# Fitting a nanobody to an Acidovorax HNH domain-containing protein

The surface this nanobody covers is a patchwork of helices and loops, where glutamine, asparagine and charged side chains lie among nonpolar ones. It belongs to an HNH domain-containing protein from an unclassified Acidovorax.

Target sequence: MKKLASLRRKAFQAQNCRCFYCQLPMWDGDGEAEFVERYHLTVALARLLRATAEHLEARQDGGRDTAANIAAACFHCNSMRHKGRPRAAPSPVQYRNRVQARIAAGKWHPAIKHLQKADQAGIVS

Starting nanobody (VHH, 115 residues): QVQLVESGGGLVQAGGSLRLSCAASGFTVSTIDNYWYRQAPGKEREWVAAISTFRGSTEYADSVKGRFTISRDNAKNTVYLQMNSLKPEDTAVYYCYVFLIRNYWGQGTQVTVSA

The two are predicted to dock like this:
Amino acid sequence: MKKLASLRRKAFQAQNCRCFYCQLPMWDGDGEAEFVERYHLTVALARLLRATAEHLEARQDGGRDTAANIAAACFHCNSMRHKGRPRAAPSPVQYRNRVQARIAAGKWHPAIKHLQKADQAGIVS
Amino acid sequence: QVQLVESGGGLVQAGGSLRLSCAASGFTVSTIDNYWYRQAPGKEREWVAAISTFRGSTEYADSVKGRFTISRDNAKNTVYLQMNSLKPEDTAVYYCYVFLIRNYWGQGTQVTVSA
Repeated sequence: MKKLASLRRKAFQAQNCRCFYCQLPMWDGDGEAEFVERYHLTVALARLLRATAEHLEARQDGGRDTAANIAAACFHCNSMRHKGRPRAAPSPVQYRNRVQARIAAGKWHPAIKHLQKADQAGIVS
Repeated sequence: QVQLVESGGGLVQAGGSLRLSCAASGFTVSTIDNYWYRQAPGKEREWVAAISTFRGSTEYADSVKGRFTISRDNAKNTVYLQMNSLKPEDTAVYYCYVFLIRNYWGQGTQVTVSA
């Protein structure tokens, strides 16, 4: 019934509440308001950091809803994985490497500067 | 303060081995992904290896698969890169890296592999 949501929640916890791809903090369930307050975000930016279920191997390629195949990824990273190439998304490994390379070069997520501001104020736990 | 300090570099003959260490402070290595990068003279910095919080999975650049192993020791808050079967093309400054809302790089350790 809610197997995918349960798998997402388990992955979210195992990943210490951080996105599989960009490693920024995420929120899950009914945690939006606390997340907005904690990181001084707008609601729009916080929504980009909502945890989603990410299939490591797509269903069309034989991927199943299993703990081994489900990661937690923020809405932004999940959404961007499918942009630009309408016929196929890059593999999760290729995409994770691309995201990390862009982050290492100081780019990627719209929420990064706001999160950096909150981090300088000592809000990171 | 987040800090990363690499050690273990040096001069080694081709076919030899080295183990690099990255001692971390200001965060716990088990709570976030850890990476090794390298930069050879005249080249762009390139990714080498990652160890993920997701099931502890490891990933490697194709050029080092089967030869290099990333690992961590949570008690020492340290990440390692075991480098076996070294080749001259592995010569580079090796950096450990984390993204903890900000990019944090170590200062690097030189690895030189002689023919």

Every structure and effect on binding described here comes from computation, not experiment. Numbering runs sequentially along each chain, and CDR1, CDR2 and CDR3 are the binder's recognition loops. Each trial makes substitutions in the parent sequence, meaning the best binder so far.

## CDR2 and its neighbouring loops

Q: Binder S52, in CDR2, hydrogen-bonds to target R96. Is the S52Q variant predicted to be a stronger binder?

A: Yes, it is predicted to be stronger, and S52Q enters the parent sequence. Glutamine trades the hydrogen bond for packing against target F20 and R96, so its longer reach probably helps.

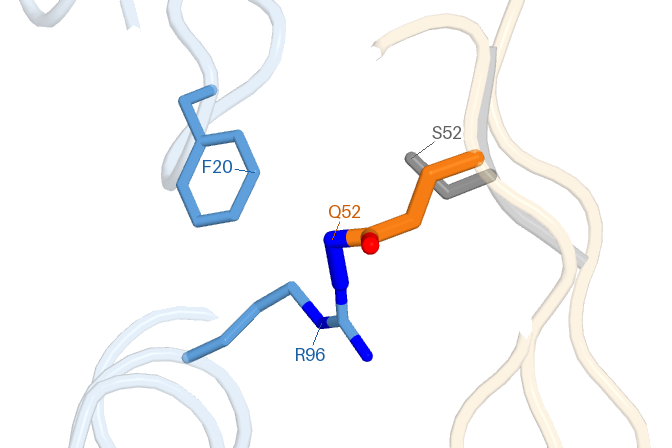
S52Q is shown with target F20 and R96, with the old side chain gray, the new one orange and target residues blue. Each close-up shows one of several predicted models, with close polar atoms joined by dashes; some don't hold up in repeat predictions, and the text doesn't count them.

Q: Binder D33 (CDR1) hydrogen-bonds to target Q23, binder R55 (CDR2) touches target A67 and A68, and binder F99 (CDR3) rests on target L24 and I103. Is D33S/R55H/F99D expected to keep, gain or lose binding?

A: It is expected to lose a great deal, and no reliable bound arrangement emerges. Placing aspartate against nonpolar residues is a plausible cause, though the substitutions are not separated.

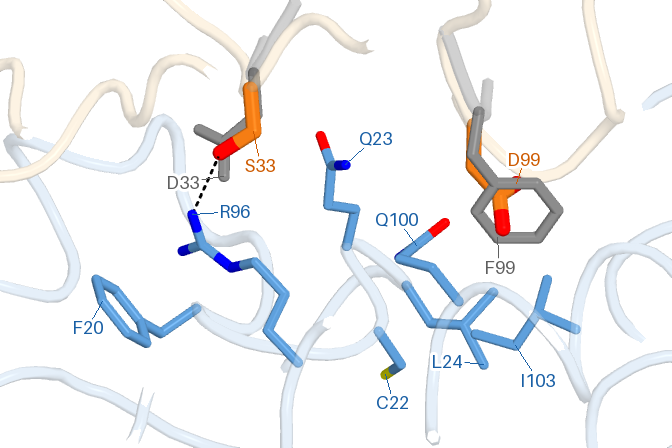
F99D and D33S are shown with target Q23, L24 and I103.

Q: Binder I32 touches target R18 and Q23, binder D33 bonds to that same glutamine, and binder R102 engages target Q116 and D119. What's the likely effect of I32F/D33I/R102G?

A: A large predicted loss in binding, with no trustworthy complex. Removing polar side chains or crowding CDR1 could be responsible.

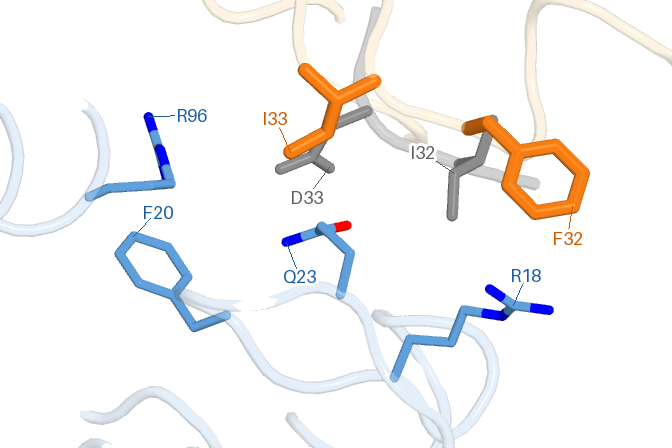
D33I and I32F appear with target R18, F20, Q23 and R96.

Q: Binder F54 nestles among target Q15, F20, L56, A68, I70 and A71. Is F54H affinity-enhancing, affinity-reducing or affinity-neutral in the prediction?

A: Affinity-reducing, as modelled, so F54 stays. Histidine retains only target F20, and binder D33 loses a hydrogen bond to target Q23. This largely nonpolar patch seems ill suited to a polar ring.

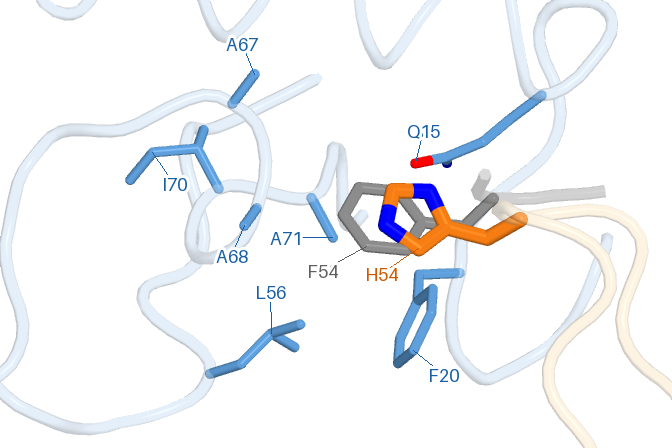
F54H is shown among target Q15, F20, L56, A68, I70 and A71.

## Around target Q23, R96 and I103

Q: Binder T31 bonds through its backbone to target N16, and binder D33 bonds to target Q23. Binder Q52 lies against target F20 and R96, while binder Y97 only grazes target Q100 and I103. Any predicted binding penalty from T31R/D33L/Q52Y/Y97F?

A: None; the prediction is a bonus, and all four join the parent sequence. Arginine adds a hydrogen bond to target N16, leucine contacts target Q23, R96 and Q100, tyrosine keeps glutamine's partners, and phenylalanine reaches target A104. Packing along the carbon stems of polar side chains may outweigh aspartate's lost bonds, but no substitution can be credited alone.

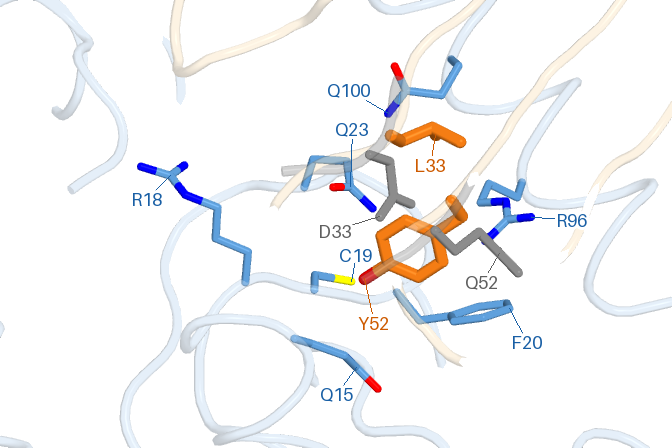
D33L and Q52Y appear with target F20, Q23, R96 and Q100.

Q: Binder F99 now touches target L24, I103 and I112. Is the F99I variant predicted to lose affinity?

A: Yes, predicted affinity falls sharply, and the binder's placement becomes uncertain. Isoleucine is also hydrophobic, so this patch probably needs the ring's reach or flat shape.

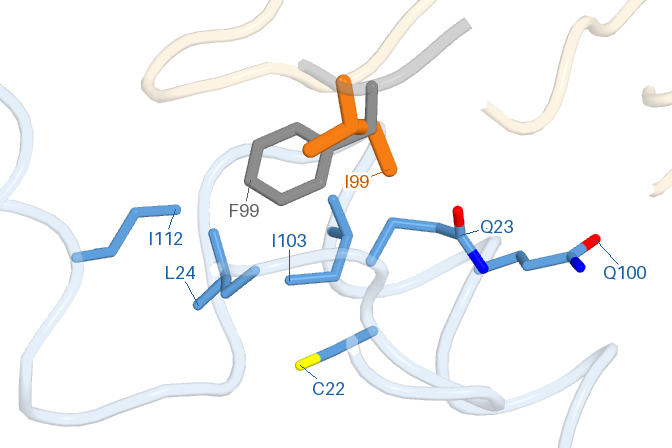
F99I is shown with target L24, I103 and I112.

Q: Binder R31 bonds to target N16, and binder L33 touches target Q23, R96 and Q100; binder T53 and Y104 have no consistent partner. Is R31A/L33E/T53S/Y104H predicted to be a stronger binder?

A: No, it is predicted to be far weaker, with no dependable complex. Replacing leucine with a charge may hurt, but any of the four could contribute.

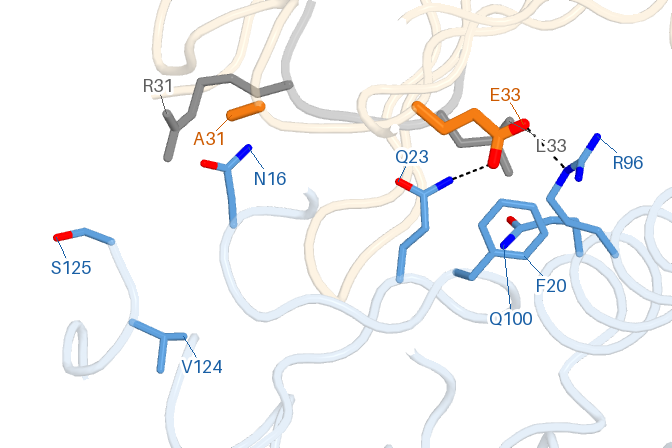
L33E and R31A appear with target N16, Q23, R96 and Q100.

Q: Binder R31 bonds to target N16, binder R102 bonds to the backbone of target Q116, and binder F27 makes no lasting contact. Should we expect F27S/R31K/R102M to keep, gain or lose binding?

A: Expect a large loss, with the binding geometry unresolved. The arginines' hydrogen bonds may matter, or the phenylalanine may support CDR1 from within.

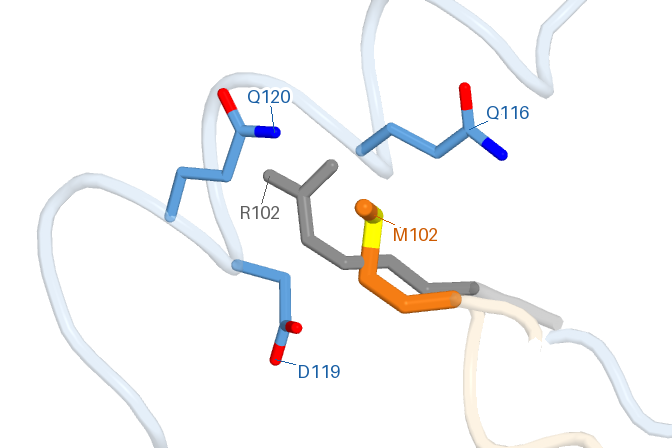
R102M is shown with target Q116, D119 and Q120.

Q: Binder R31 meets target N16, binder L33 meets target Q23, R96 and Q100, and binder Y52 meets target F20 and R96. What's the likely effect of R31T/L33D/Y52W?

A: A large computed loss in binding, without a convincing complex. The first two substitutions restore previously tolerated residues, which casts suspicion on tryptophan's bulk without isolating it.

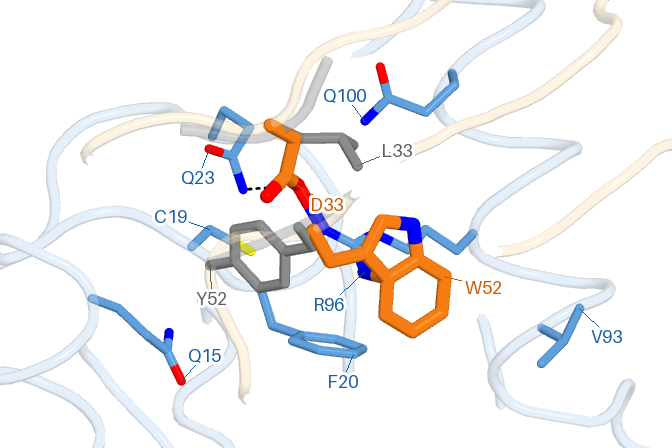
L33D and Y52W appear with target F20, Q23, R96 and Q100.

## Along the target helix bearing V93 and N97

Q: Binder Y35 hydrogen-bonds to target N97 and touches target Q100, while binder F27 and L100 lack steady contacts. How would you categorise the predicted effect of F27L/Y35F/L100K on affinity?

A: Strongly affinity-reducing in the prediction, and the binder cannot be placed reliably. Losing tyrosine's hydroxyl removes its hydrogen bond, although the other substitutions could also disturb the loops.

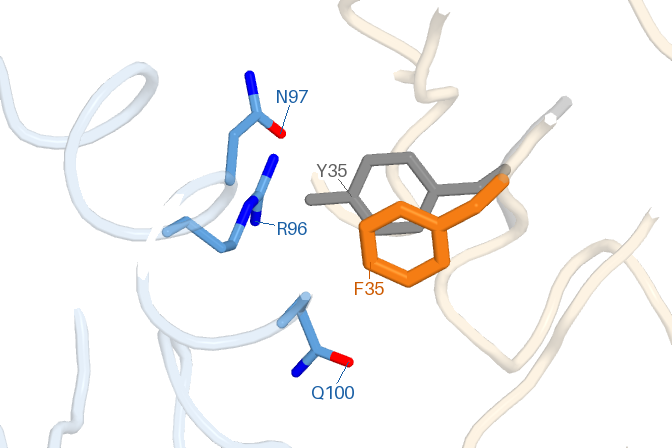
Y35F is shown with target R96, N97 and Q100.

Q: Binder E59, in CDR2, leans on target V93. Any predicted binding penalty from E59N?

A: None is predicted, and no bonus either, so the parent sequence keeps E59. Asparagine preserves the contact and adds a hydrogen bond to target N97, which perhaps only replaces a bond to water.

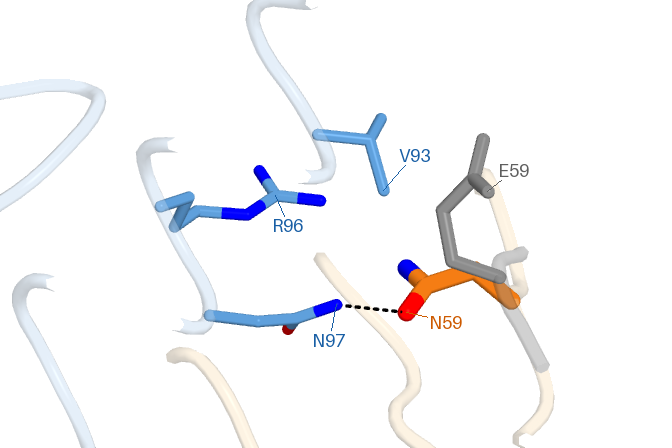
E59N appears with target V93, R96 and N97.

Q: Binder L33 sits against target Q23, R96 and Q100. Does the modelled L33F variant lose affinity?

A: Yes, much of the predicted affinity is lost, and no clear bound position remains. A rigid ring is probably too bulky for the space leucine occupies.

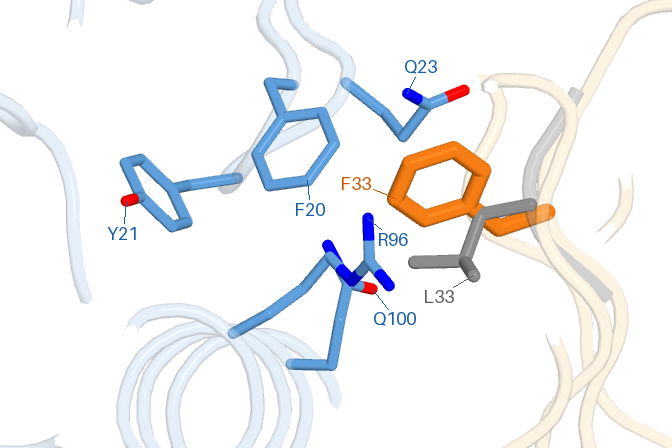
L33F is shown with target F20, Q23, R96 and Q100.

## CDR3 and the wider interface

Q: Binder Y35 bonds to target N97, binder F54 covers target A11, A14, Q15, F20 and A71, and binder F99 covers target L24, I103 and I112. Is Y35H/F54R/F99L predicted to bind more strongly?

A: No, far more weakly by prediction, with no credible complex. Three aromatic side chains change together, so the blame is unassigned, though F99I has already suggested that the CDR3 ring matters.

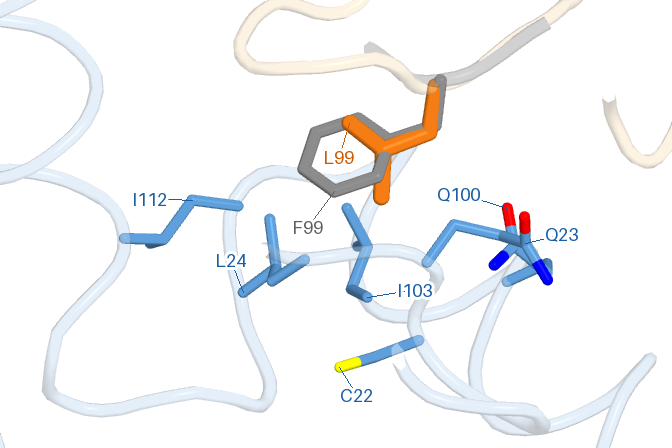
F99L appears with target L24, I103 and I112.

Q: Binder Y104, in CDR3, has no regular contact with the target. Is Y104R expected to keep, gain or lose binding?

A: It is expected to lose heavily, leaving the binder's position in doubt. The contacts do not explain this; tyrosine may help hold CDR3 in shape.

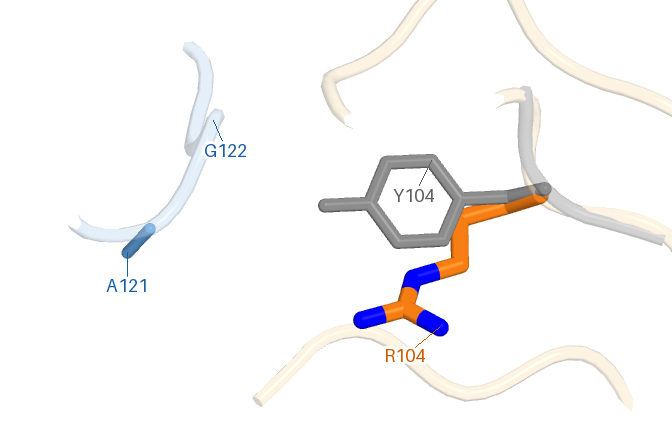
Y104R, laid onto the parent sequence's pose, is shown with target A121 and G122.

## Where CDR1 and CDR2 meet the target

Q: Binder R31, L33 and Y52 together cover target N16, F20, Q23, R96 and Q100, while binder T53 has no stable partner. What's the likely effect of R31E/L33D/Y52W/T53P?

A: A large predicted loss in binding, and no settled arrangement. L33D and Y52W again accompany a loss, while charge reversal and proline's backbone constraint offer further possible causes.

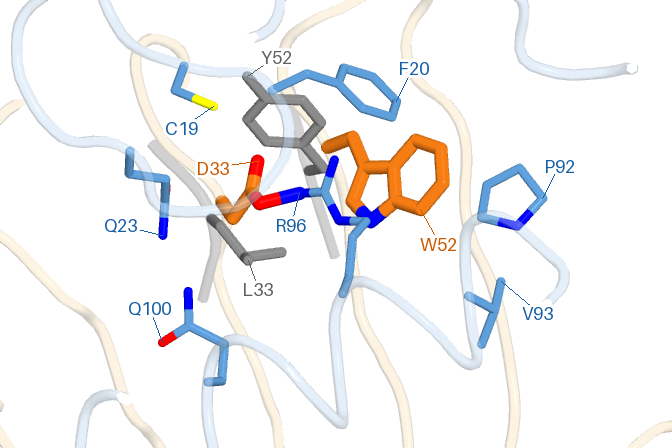
Y52W and L33D appear with target F20, Q23, V93 and R96.

Q: Binder L33 and Y52 both touch target R96, binder F97 touches target A104, and binder L100 makes no persistent contact. Is L33D/Y52R/F97Y/L100I predicted to be affinity-enhancing, affinity-reducing or affinity-neutral?

A: Strongly affinity-reducing, as computed. Aspartate touches only target Q23, tyrosine retains target A104, and isoleucine brushes target R18. The new arginine bonds to target Q100 but brings its positive charge close to target R96. Repulsion and reduced packing may outweigh a new salt bridge between binder E59 and target R96.

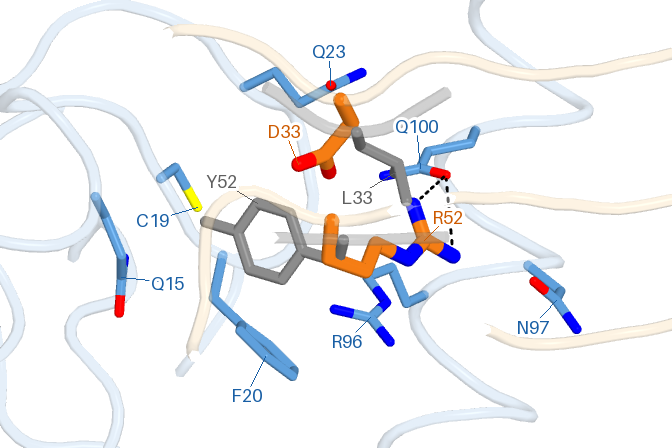
Y52R and L33D are shown with target F20, Q23, R96 and Q100.

Q: Binder R31 bonds to target N16, binder T53 lacks a steady partner, and binder F54 touches target A11, A14, Q15, F20 and A71. Any predicted binding penalty from R31N/T53V/F54L?

A: None; a bonus is predicted, and this becomes the parent sequence. Asparagine keeps just the backbone bond to target N16, valine skims target A14 and N16, and leucine rests on target A14 and Q15. The reduced contacts do not explain the gain, and no substitution is isolated.

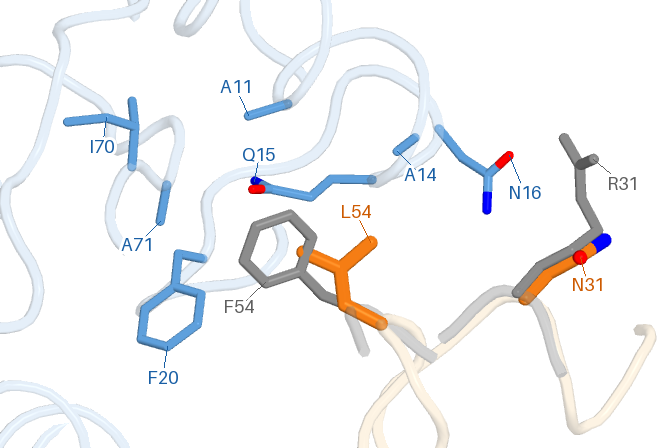
F54L and R31N appear with target A14, Q15, N16 and F20.

Q: Binder Y35 hydrogen-bonds to target N97 and lies against target Q100. Is the Y35R variant expected to lose affinity?

A: Yes, predicted affinity drops steeply, with no well-defined complex, so Y35 stays. A flexible, positive side chain probably cannot reproduce the ring's fit, and target R96 might repel it.

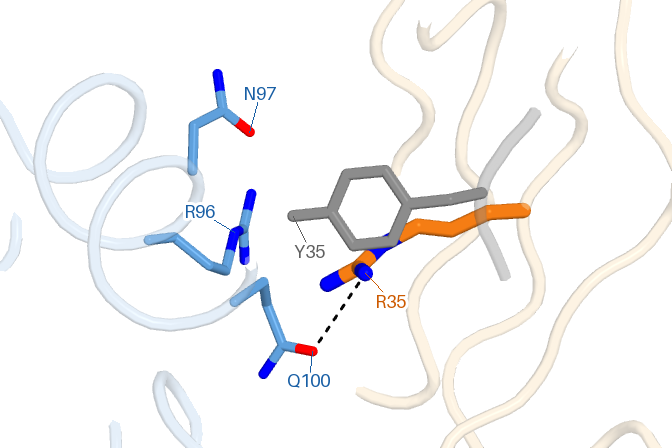
Y35R is shown with target R96, N97 and Q100.

## What this target wants from a binder

The best design carries T31N/D33L/S52Y/T53V/F54L/Y97F. It is predicted to bind far better than the starting nanobody, through a confidently modelled interface.

Final sequence: QVQLVESGGGLVQAGGSLRLSCAASGFTVSNILNYWYRQAPGKEREWVAAIYVLRGSTEYADSVKGRFTISRDNAKNTVYLQMNSLKPEDTAVYYCFVFLIRNYWGQGTQVTVSA

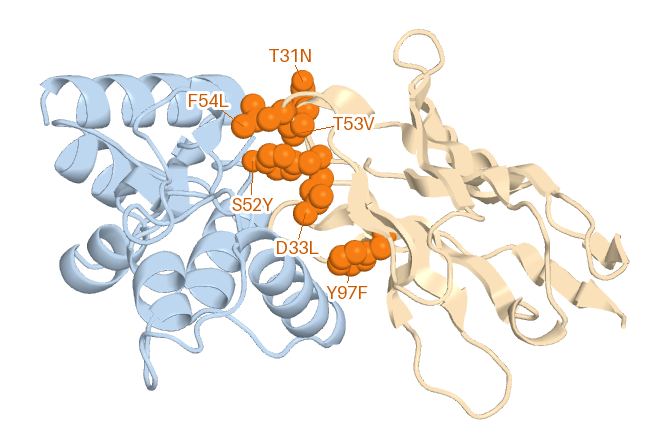
The final complex shows the target in pale blue and the binder in pale orange, with side chains that differ from the start as orange spheres.

The predictions favor closely fitted, uncharged side chains at the centre of the interface. Single substitutions give the clearest support for phenylalanine at binder position 99, against target L24, I103 and I112; leucine at binder position 33, against target Q23, R96 and Q100; and tyrosine at binder position 35, bonding to target N97. The favored combination also places binder Y52 against target F20 and R96, a nonpolar residue at binder position 54, and binder F97 on target A104.

Around these, binder N31 bonds through its backbone to target N16. Binder I101 and R102 hold the region of target Q116, the arginine forming a salt bridge with target D119, and binder N103 bonds to the backbone of target I103 and A104. None of these four is tested alone.

The predictions disfavor phenylalanine at binder position 33, arginine at 35, histidine at 54 and isoleucine at 99. Less directly, they argue against tryptophan or arginine at 52. They also favor keeping binder Y104, a reminder that a residue can matter without steadily touching the target.